# Mutating a minibinder against a Sulfolobaceae adenosylcobinamide amidohydrolase

A tryptophan on one of the target's helices is the landmark of this site, with a methionine one turn away and loops and strands alongside. The target is adenosylcobinamide amidohydrolase from Sulfolobaceae (possibly just one domain), and the binder is a 72-residue minibinder. All structures and binding changes here were computed from predicted interfaces, not measured.

Target sequence: MIKKVLRYSLDKQYITLSSTLYPEGISYVDNIVLVIVDKNYCNTNPWTDIMQYVNENSVAFMTASEKFIFEKYDGKIKIFLSAGIGESGEDAGCTINIGVFLDFSLNINGLVDLVRTVTEAKCGALRDLSLPYTGTASDAVAVGSLAGNEYFSGPSTELGKRIAKIVREKIKELLT

Starting binder: NDNELYSKELVAFISAGQNRLIAAPLDEVDAAAEEIYEQAEAFSERDQERVRRWMGIILRRKAAGLSFTYRV

A model of the two together, with the target as the first chain:
């Protein structure tokens, strides 16, 4: 059952690569839709539950977690996170959703590299907390940027180091 | 405008169409989709594009032979 739906405007469009239920493939995204469901949510067709809340420029995350943030950093970095224990539980292995949207000009390889950076930061946060896993089956990530030619955003780049630090610290904050 | 909300009628139509495609045997699913698109002609051109988008997700998953249950 859907408990609540929240929407965050990104205030501009980003070319976005994601593993979310919506969108499919690479698309222009200007808003985040968060669909909050019961912990026992189980559906063979989850798209019917999100379709009325998304438009062609949405990215949609689904969670049972009561802990989520949308924050802006350095005027150029927008980060969405949801993590933590669902309504009826205290399981630190609950779904971790991450959205990162950058006013930097990455190409598609740069977006893939950003997925790597964000995923490594998530796993680092879990290890910092001595948790015995690296995520859940429903974890999702979305990464977006302005159109451009920058090929690299990995953890050794200045950009990747900044993103990794934010994501790692904020996940730990949400989980503690 | 892509931000325009779906009507109740469109939501019901898409939901029924998706469930029909999920249930359809693989050798009948393309014919079922064509019937859905023909019925969708009653909607605006923009809403017909929305119908194709949401049916397409189901069709691609069936073509891949995938089934899943989504849990949070």
């Amino acid at each position: 059952m859907i408990k609540k739906v929240l929407r965050y405007s990104l205030d501009k469009q980003y070319i976005t690569l994601s593993s979310t239920l919506y969108p499919e493939g690479i698309s222009y995204v200007d808003n985040i839709v968060l669909v909050i469901v019961d912990k026992n949510y189980c559906n063979t067709n989850p798209w019917t539950d999100i379709m009325q809340y998304v438009n062609e420029n949405s990215v949609a995350f689904m969670t049972a977690s009561e802990k989520f943030i949308f924050e802006k950093y350095d005027g150029k970095i927008k980060i969405f996170l949801s993590a933590g224990i669902g309504e009826s539980g205290e399981d630190a292995g609950c779904t971790i959703n991450i959205g990162v949207f950058l006013d930097f000009s990455l190409n598609i390889n740069g977006l893939v590299d950003l997925v790597r950076t964000v995923t490594e930061a998530k796993c680092g946060a879990l290890r910092d907390l001595s948790l015995p896993y690296t995520g859940t089956a429903s974890d999702a990530v979305a990464v977006g940027s302005l159109a451009g030619n920058e090929y690299f955003s990995g953890p050794s780049t200045e950009l990747g180091k900044r993103i990794a630090k934010i994501v790692r610290e904020k996940i730990k904050e949400l989980l503690t | 405008n892509d931000n325009e909300l779906y009507s109740k009628e469109l939501v019901a139509f898409i939901s029924a169409g998706q469930n029909r495609l999920i249930a359809a045997p693989l050798d009948e699913v393309d014919a079922a989709a064509e019937e859905i698109y023909e019925q969708a002609e009653a909607f605006s051109e923009r809403d017909q594009e929305r119908v194709r988008r949401w049916m397409g997700i189901i069709l691609r998953r069936k073509a891949a032979g995938l089934s899943f249950t989504y849990r949070v």

Every mutation was in the binder. Each mutant was built on, and compared with, the best design so far, called the reference.

## Isoleucine 58 to valine

This mutation was predicted to be tolerated, with essentially no change. Ile58, on the binder's third helix, had rested against target Trp47, while the shorter valine made no consistent contact. That contact apparently contributed little, and the reference kept isoleucine.

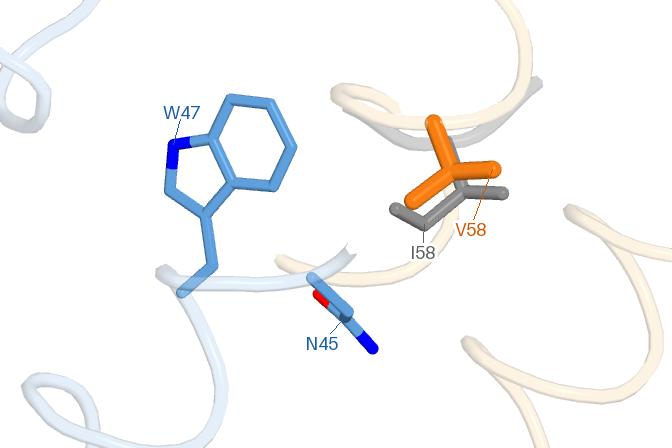
Isoleucine 58 to valine, with the old side chain in gray, the new one in orange, and target Asn45 and Trp47 in blue. Throughout, dashed lines are the polar contacts of just the one model drawn; some don't hold up in repeat predictions, and the text doesn't count them.

## Valine 72 to phenylalanine

Computed binding went up, and this mutant became the reference. The binder's C-terminal valine had touched target Val37, Tyr41, Met62, Thr63 and Ala64. Phenylalanine packed against Leu21, Tyr41, Met62, Thr63 and Ser138, while its backbone hydrogen-bonded to Ala64 and Thr95. The ring probably filled this partly hydrophobic patch better and settled the terminus where its backbone could find partners.

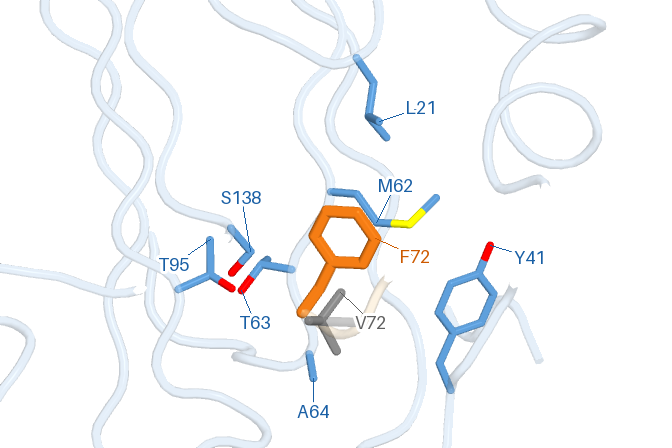
Valine 72 to phenylalanine, with target Leu21, Tyr41, Met62, Thr63, Ala64, Thr95 and Ser138.

## Glutamine 18 to methionine

The modelled interaction got stronger, so Met18 was carried forward. On the binder's first helix, glutamine had hydrogen-bonded to target Asn45. Methionine instead lay against both Asn45 and Trp47. A flexible nonpolar chain beside an indole ring was plausibly worth more than a hydrogen bond that water could also supply.

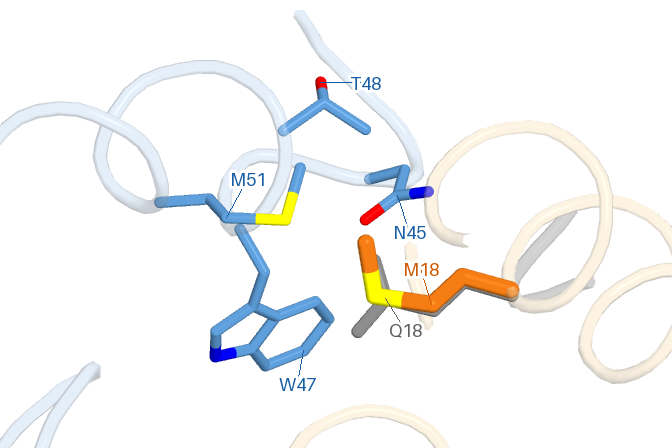
Glutamine 18 to methionine, with target Asn45, Trp47, Thr48 and Met51.

## Isoleucine 14 to leucine

The calculation strongly disfavored this mutant. Both side chains touched target Met51 from the first helix, so the direct contact explained little. Elsewhere, binder Met18 lost target Asn45, and binder Phe68 lost Thr44 and Trp47. Leucine's different branching may have shifted how the binder sat.

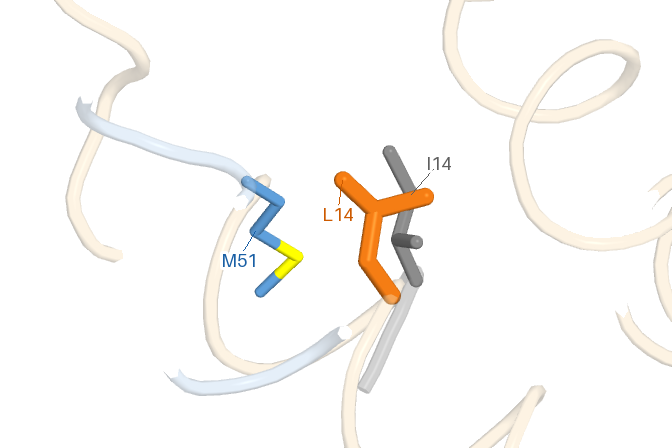
Isoleucine 14 to leucine, beside target Met51.

## Phenylalanine 68 to leucine

Computed binding went down. From the binder's C-terminal loop, Phe68 had packed against target Thr44 and Trp47, whereas leucine only grazed Asn43 and Thr44. It seemed to lack the reach and flat face needed to meet the tryptophan.

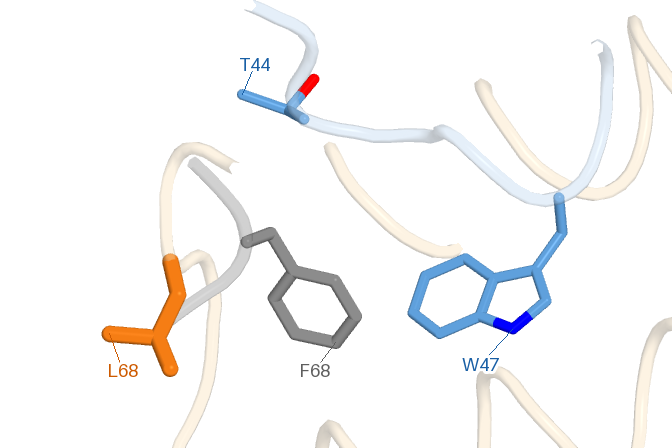
Phenylalanine 68 to leucine, with target Thr44 and Trp47.

## Valine 11 to isoleucine

This first-helix mutation was predicted to be damaging. Valine had scarcely reached target Met51, and isoleucine merely brushed Met51 and Gln52. Binder Arg46 gained a salt bridge to target Glu56, but binder Phe68 again lost Thr44 and Trp47, suggesting that the extra bulk disturbed better packing elsewhere.

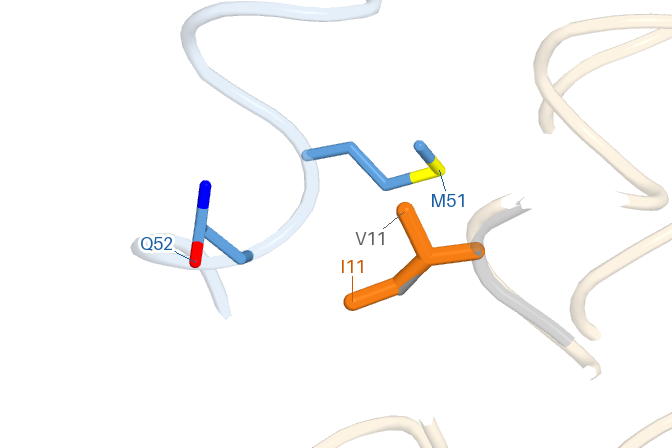
Valine 11 to isoleucine, with target Met51 and Gln52.

## Isoleucine 14 to leucine, arginine 60 to glutamine

The modelled interaction got much weaker. Leu14 still touched target Met51, but neutral Gln60, on the third helix, could not keep arginine's salt bridge to target Glu24. Since Leu14 had already been very costly alone, the value of that bridge remained unclear.

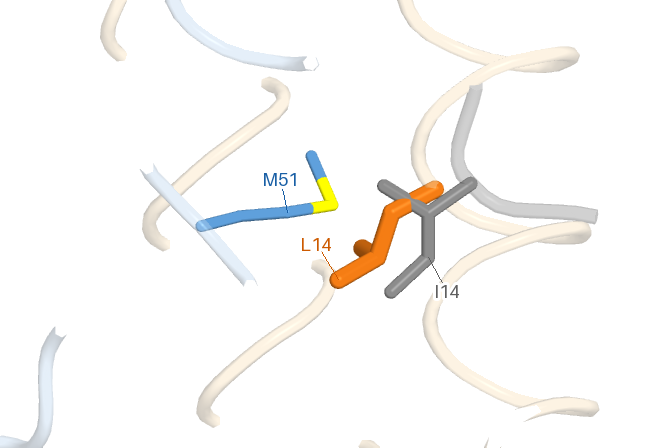
Isoleucine 14 to leucine in the double mutant, beside target Met51.

## Arginine 60 to methionine, phenylalanine 68 to methionine

Computed binding fell sharply, and the binder could not be placed with confidence. The pair removed both the charge that met target Glu24 and the ring that met Thr44 and Trp47. No new contacts could be trusted, nor the loss assigned to either mutation.

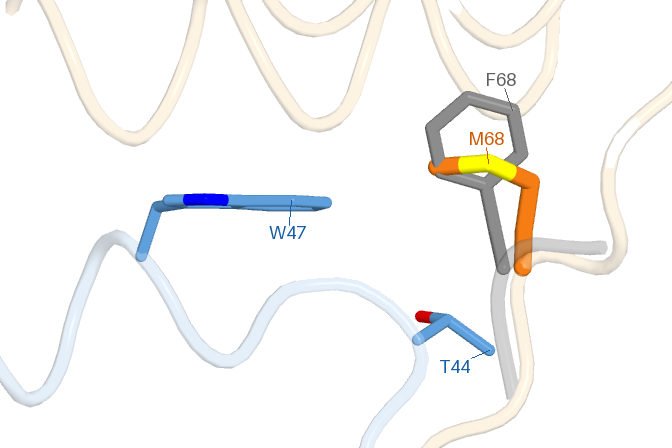
Phenylalanine 68 to methionine, with target Thr44 and Trp47.

## Tyrosine 70 to phenylalanine, arginine 71 to tyrosine

The calculation favored this pair, and both entered the reference. In the C-terminal loop, Phe70 kept tyrosine's packing on target Pro46 and Trp47 and added Thr44, though the backbone hydrogen bond to Asn43 disappeared. Position 71 traded contact with target Cys42 for a backbone hydrogen bond to Ser138. The loop may have found a better seat, but neither mutation was tested alone.

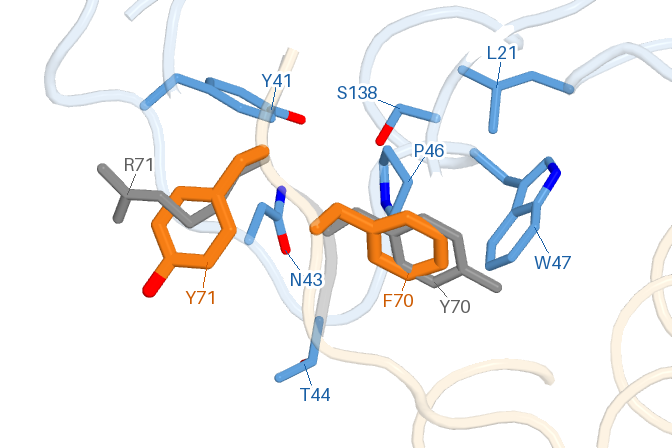
Tyrosine 70 to phenylalanine and arginine 71 to tyrosine, with target residues including Asn43, Thr44, Pro46, Trp47 and Ser138.

## Aspartate 2 to serine, tyrosine 71 to arginine

Here the modelled interaction weakened. Near the binder's N-terminus, Asp2 had only skimmed target Glu56, and serine was similarly loose beside Asn55, Glu56 and Asn57. Arg71 returned to target Cys42 and gave up the Ser138 hydrogen bond. That looked the likelier cause, although the serine could not be ruled out.

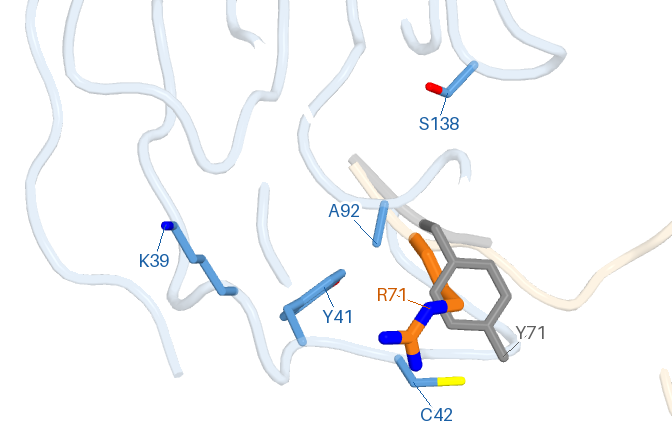
Tyrosine 71 to arginine, with target residues including Tyr41, Cys42 and Ser138.

## Tryptophan 54 to tyrosine

This mutation was predicted to be severely damaging. From the third helix, binder Trp54 had spanned target Tyr22, Trp47, Ile50, Met51 and Val54. Tyrosine lost Ile50 and Val54, and binder Arg53 and Ile57 came away from Tyr22. A smaller ring bearing a hydroxyl presumably fitted this hydrophobic surface poorly.

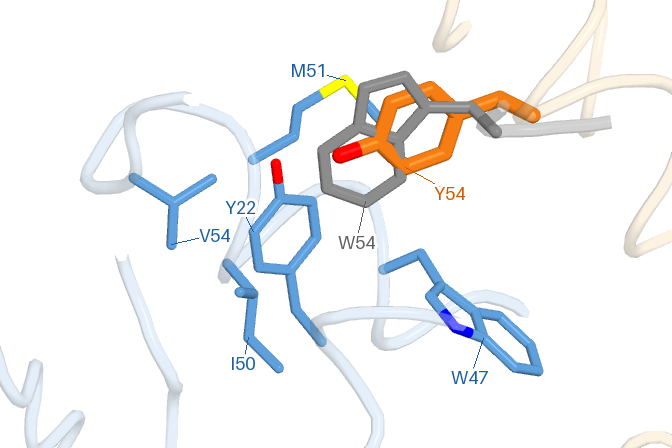
Tryptophan 54 to tyrosine, with target Tyr22, Trp47, Ile50, Met51 and Val54.

## Aspartate 2 to serine, tryptophan 54 to tyrosine

Computed binding dropped steeply. Ser2 formed a hydrogen bond to target Asn57 that aspartate had lacked, but Tyr54 retained only Tyr22 and Met51 of tryptophan's partners. A polar contact at the edge evidently could not make up for poorer central packing.

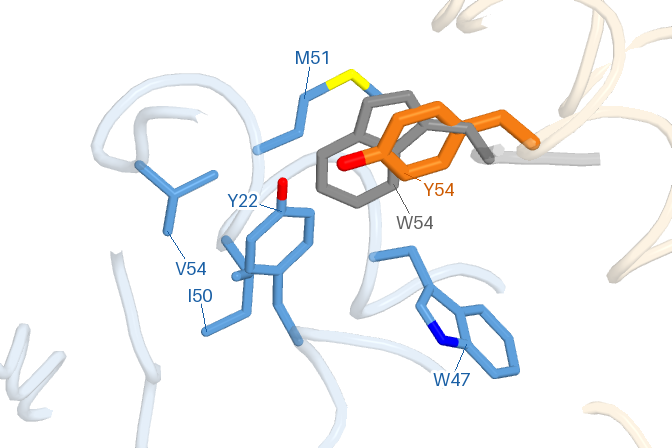
Tryptophan 54 to tyrosine in the Ser2 mutant, with target Tyr22, Trp47, Ile50, Met51 and Val54.

## Tryptophan 54 to valine, tyrosine 71 to valine

This combination was disfavored by the calculation. Binder Val54 reached only target Met51, while Val71 kept the backbone bond to Ser138 and added packing on Asp91 and Ala92. That bond therefore did not require tyrosine. The loss was milder than with Tyr54, so size alone probably did not explain position 54, though Val71 may have compensated.

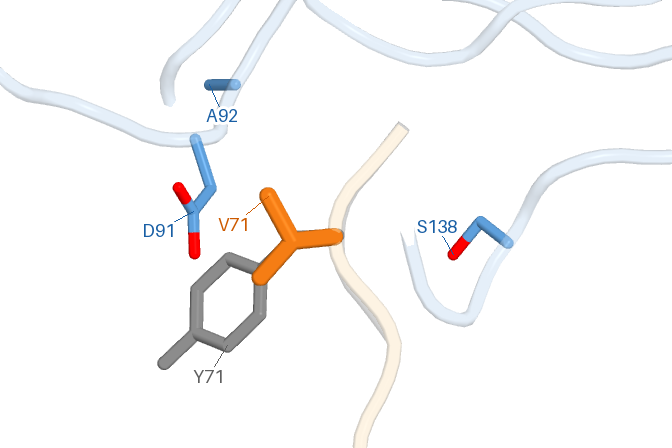
Tyrosine 71 to valine, with target Asp91, Ala92 and Ser138.

## Isoleucine 57 to leucine, phenylalanine 72 to valine

The modelled interaction became far weaker. Leu57, on the third helix, kept target Trp47 but lost Tyr22. Val72 touched only target Val37, Lys39 and Ala64, giving up the ring's broad packing and the backbone hydrogen bonds. This agreed with the earlier gain from Phe72, although Leu57 may have added to the loss.

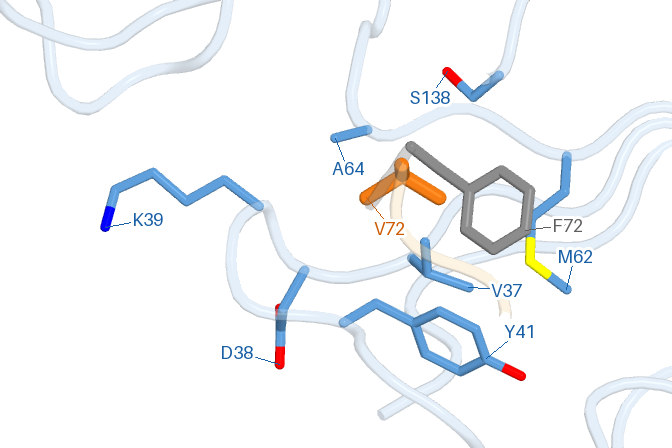
Phenylalanine 72 to valine, with target residues including Val37, Lys39, Tyr41, Met62 and Ala64.

## Tryptophan 54 to tyrosine, isoleucine 57 to leucine

The calculation heavily disfavored these two together. Tyr54 held only target Trp47 and Met51, and Leu57 only Trp47, so both lost Tyr22. Tyr54 had caused a large drop by itself, which left leucine's share uncertain.

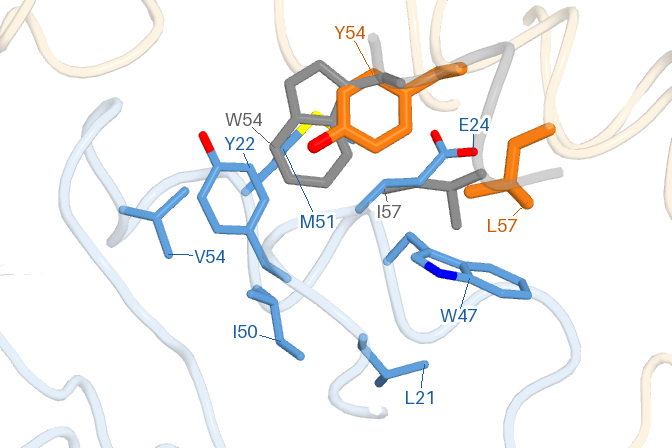
Tryptophan 54 to tyrosine and isoleucine 57 to leucine, with target residues including Tyr22, Trp47, Ile50, Met51 and Val54.

## Isoleucine 14 to alanine

This mutation was predicted to be advantageous and joined the reference. Alanine gave up isoleucine's steady contact with target Met51. However, binder Asp2 and Asn3 gained hydrogen bonds involving the backbone, to target Glu56 and Asn55 respectively, while binder Met18 lost Asn45 and Thr48. Taken with the leucine result, this suggested a crowded position, where a small, helix-friendly residue let the binder settle differently.

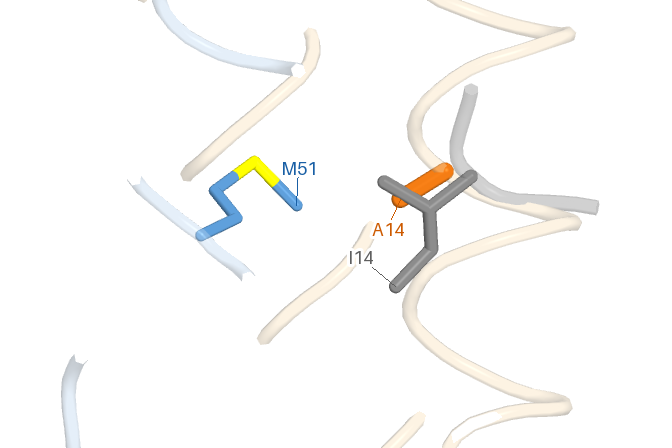
Isoleucine 14 to alanine, beside target Met51.

## Tryptophan 54 to tyrosine, tyrosine 71 to arginine

Computed binding went down a long way. In this reference Trp54 packed only on target Met51, and tyrosine actually added Tyr22 and Trp47, so lost packing at that position could not explain the result. Arg71 exchanged target Asp91 and the Ser138 bond for Cys42, and binder Asp2 lost target Glu56. Either mutation could have contributed.

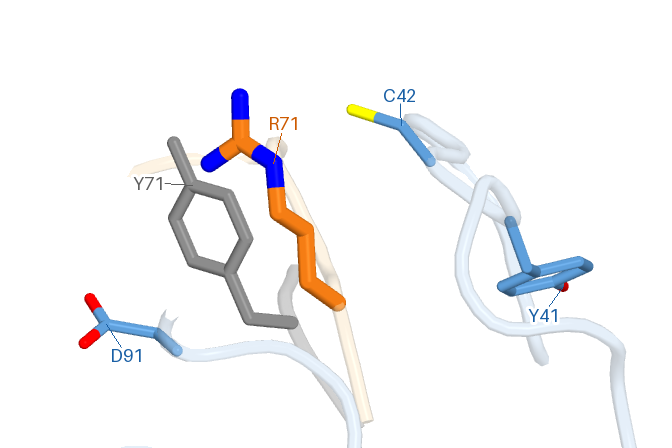
Tyrosine 71 to arginine, with target Tyr41, Cys42 and Asp91.

## What the predictions favor for this target

The best design carried Ala14, Met18, Phe70, Tyr71 and Phe72. Its predicted binding was much stronger than that of the starting binder, and its interface was modelled with confidence.

Final binder: NDNELYSKELVAFASAGMNRLIAAPLDEVDAAAEEIYEQAEAFSERDQERVRRWMGIILRRKAAGLSFTFYF

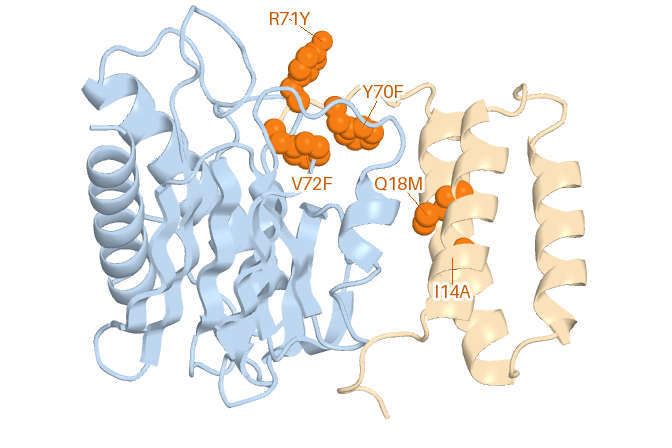
The final complex, with the target in pale blue, the binder in pale orange, and side chains that differ from the start as orange spheres.

The predictions favored nonpolar cover around target Trp47, supplied by binder Met18, Ile57, Phe68 and Phe70, although Ile58 could be shortened without cost. They also favored an aromatic ring at binder position 72, against target Leu21, Tyr41 and Met62, with its backbone bonded to Ala64 and Thr95. Next to it, Tyr71 offered a backbone bond to target Ser138, though its benefit was only seen in combination.

Near target Met51, the calculation preferred tryptophan at binder position 54 and small side chains on the first helix: alanine at 14 and valine at 11. Binder Arg60 complemented target Glu24 and seemed worth keeping, but was never changed alone.

The clearest things to avoid were tyrosine at binder position 54, leucine at 14 or 68, isoleucine at 11, and a return to valine at 72.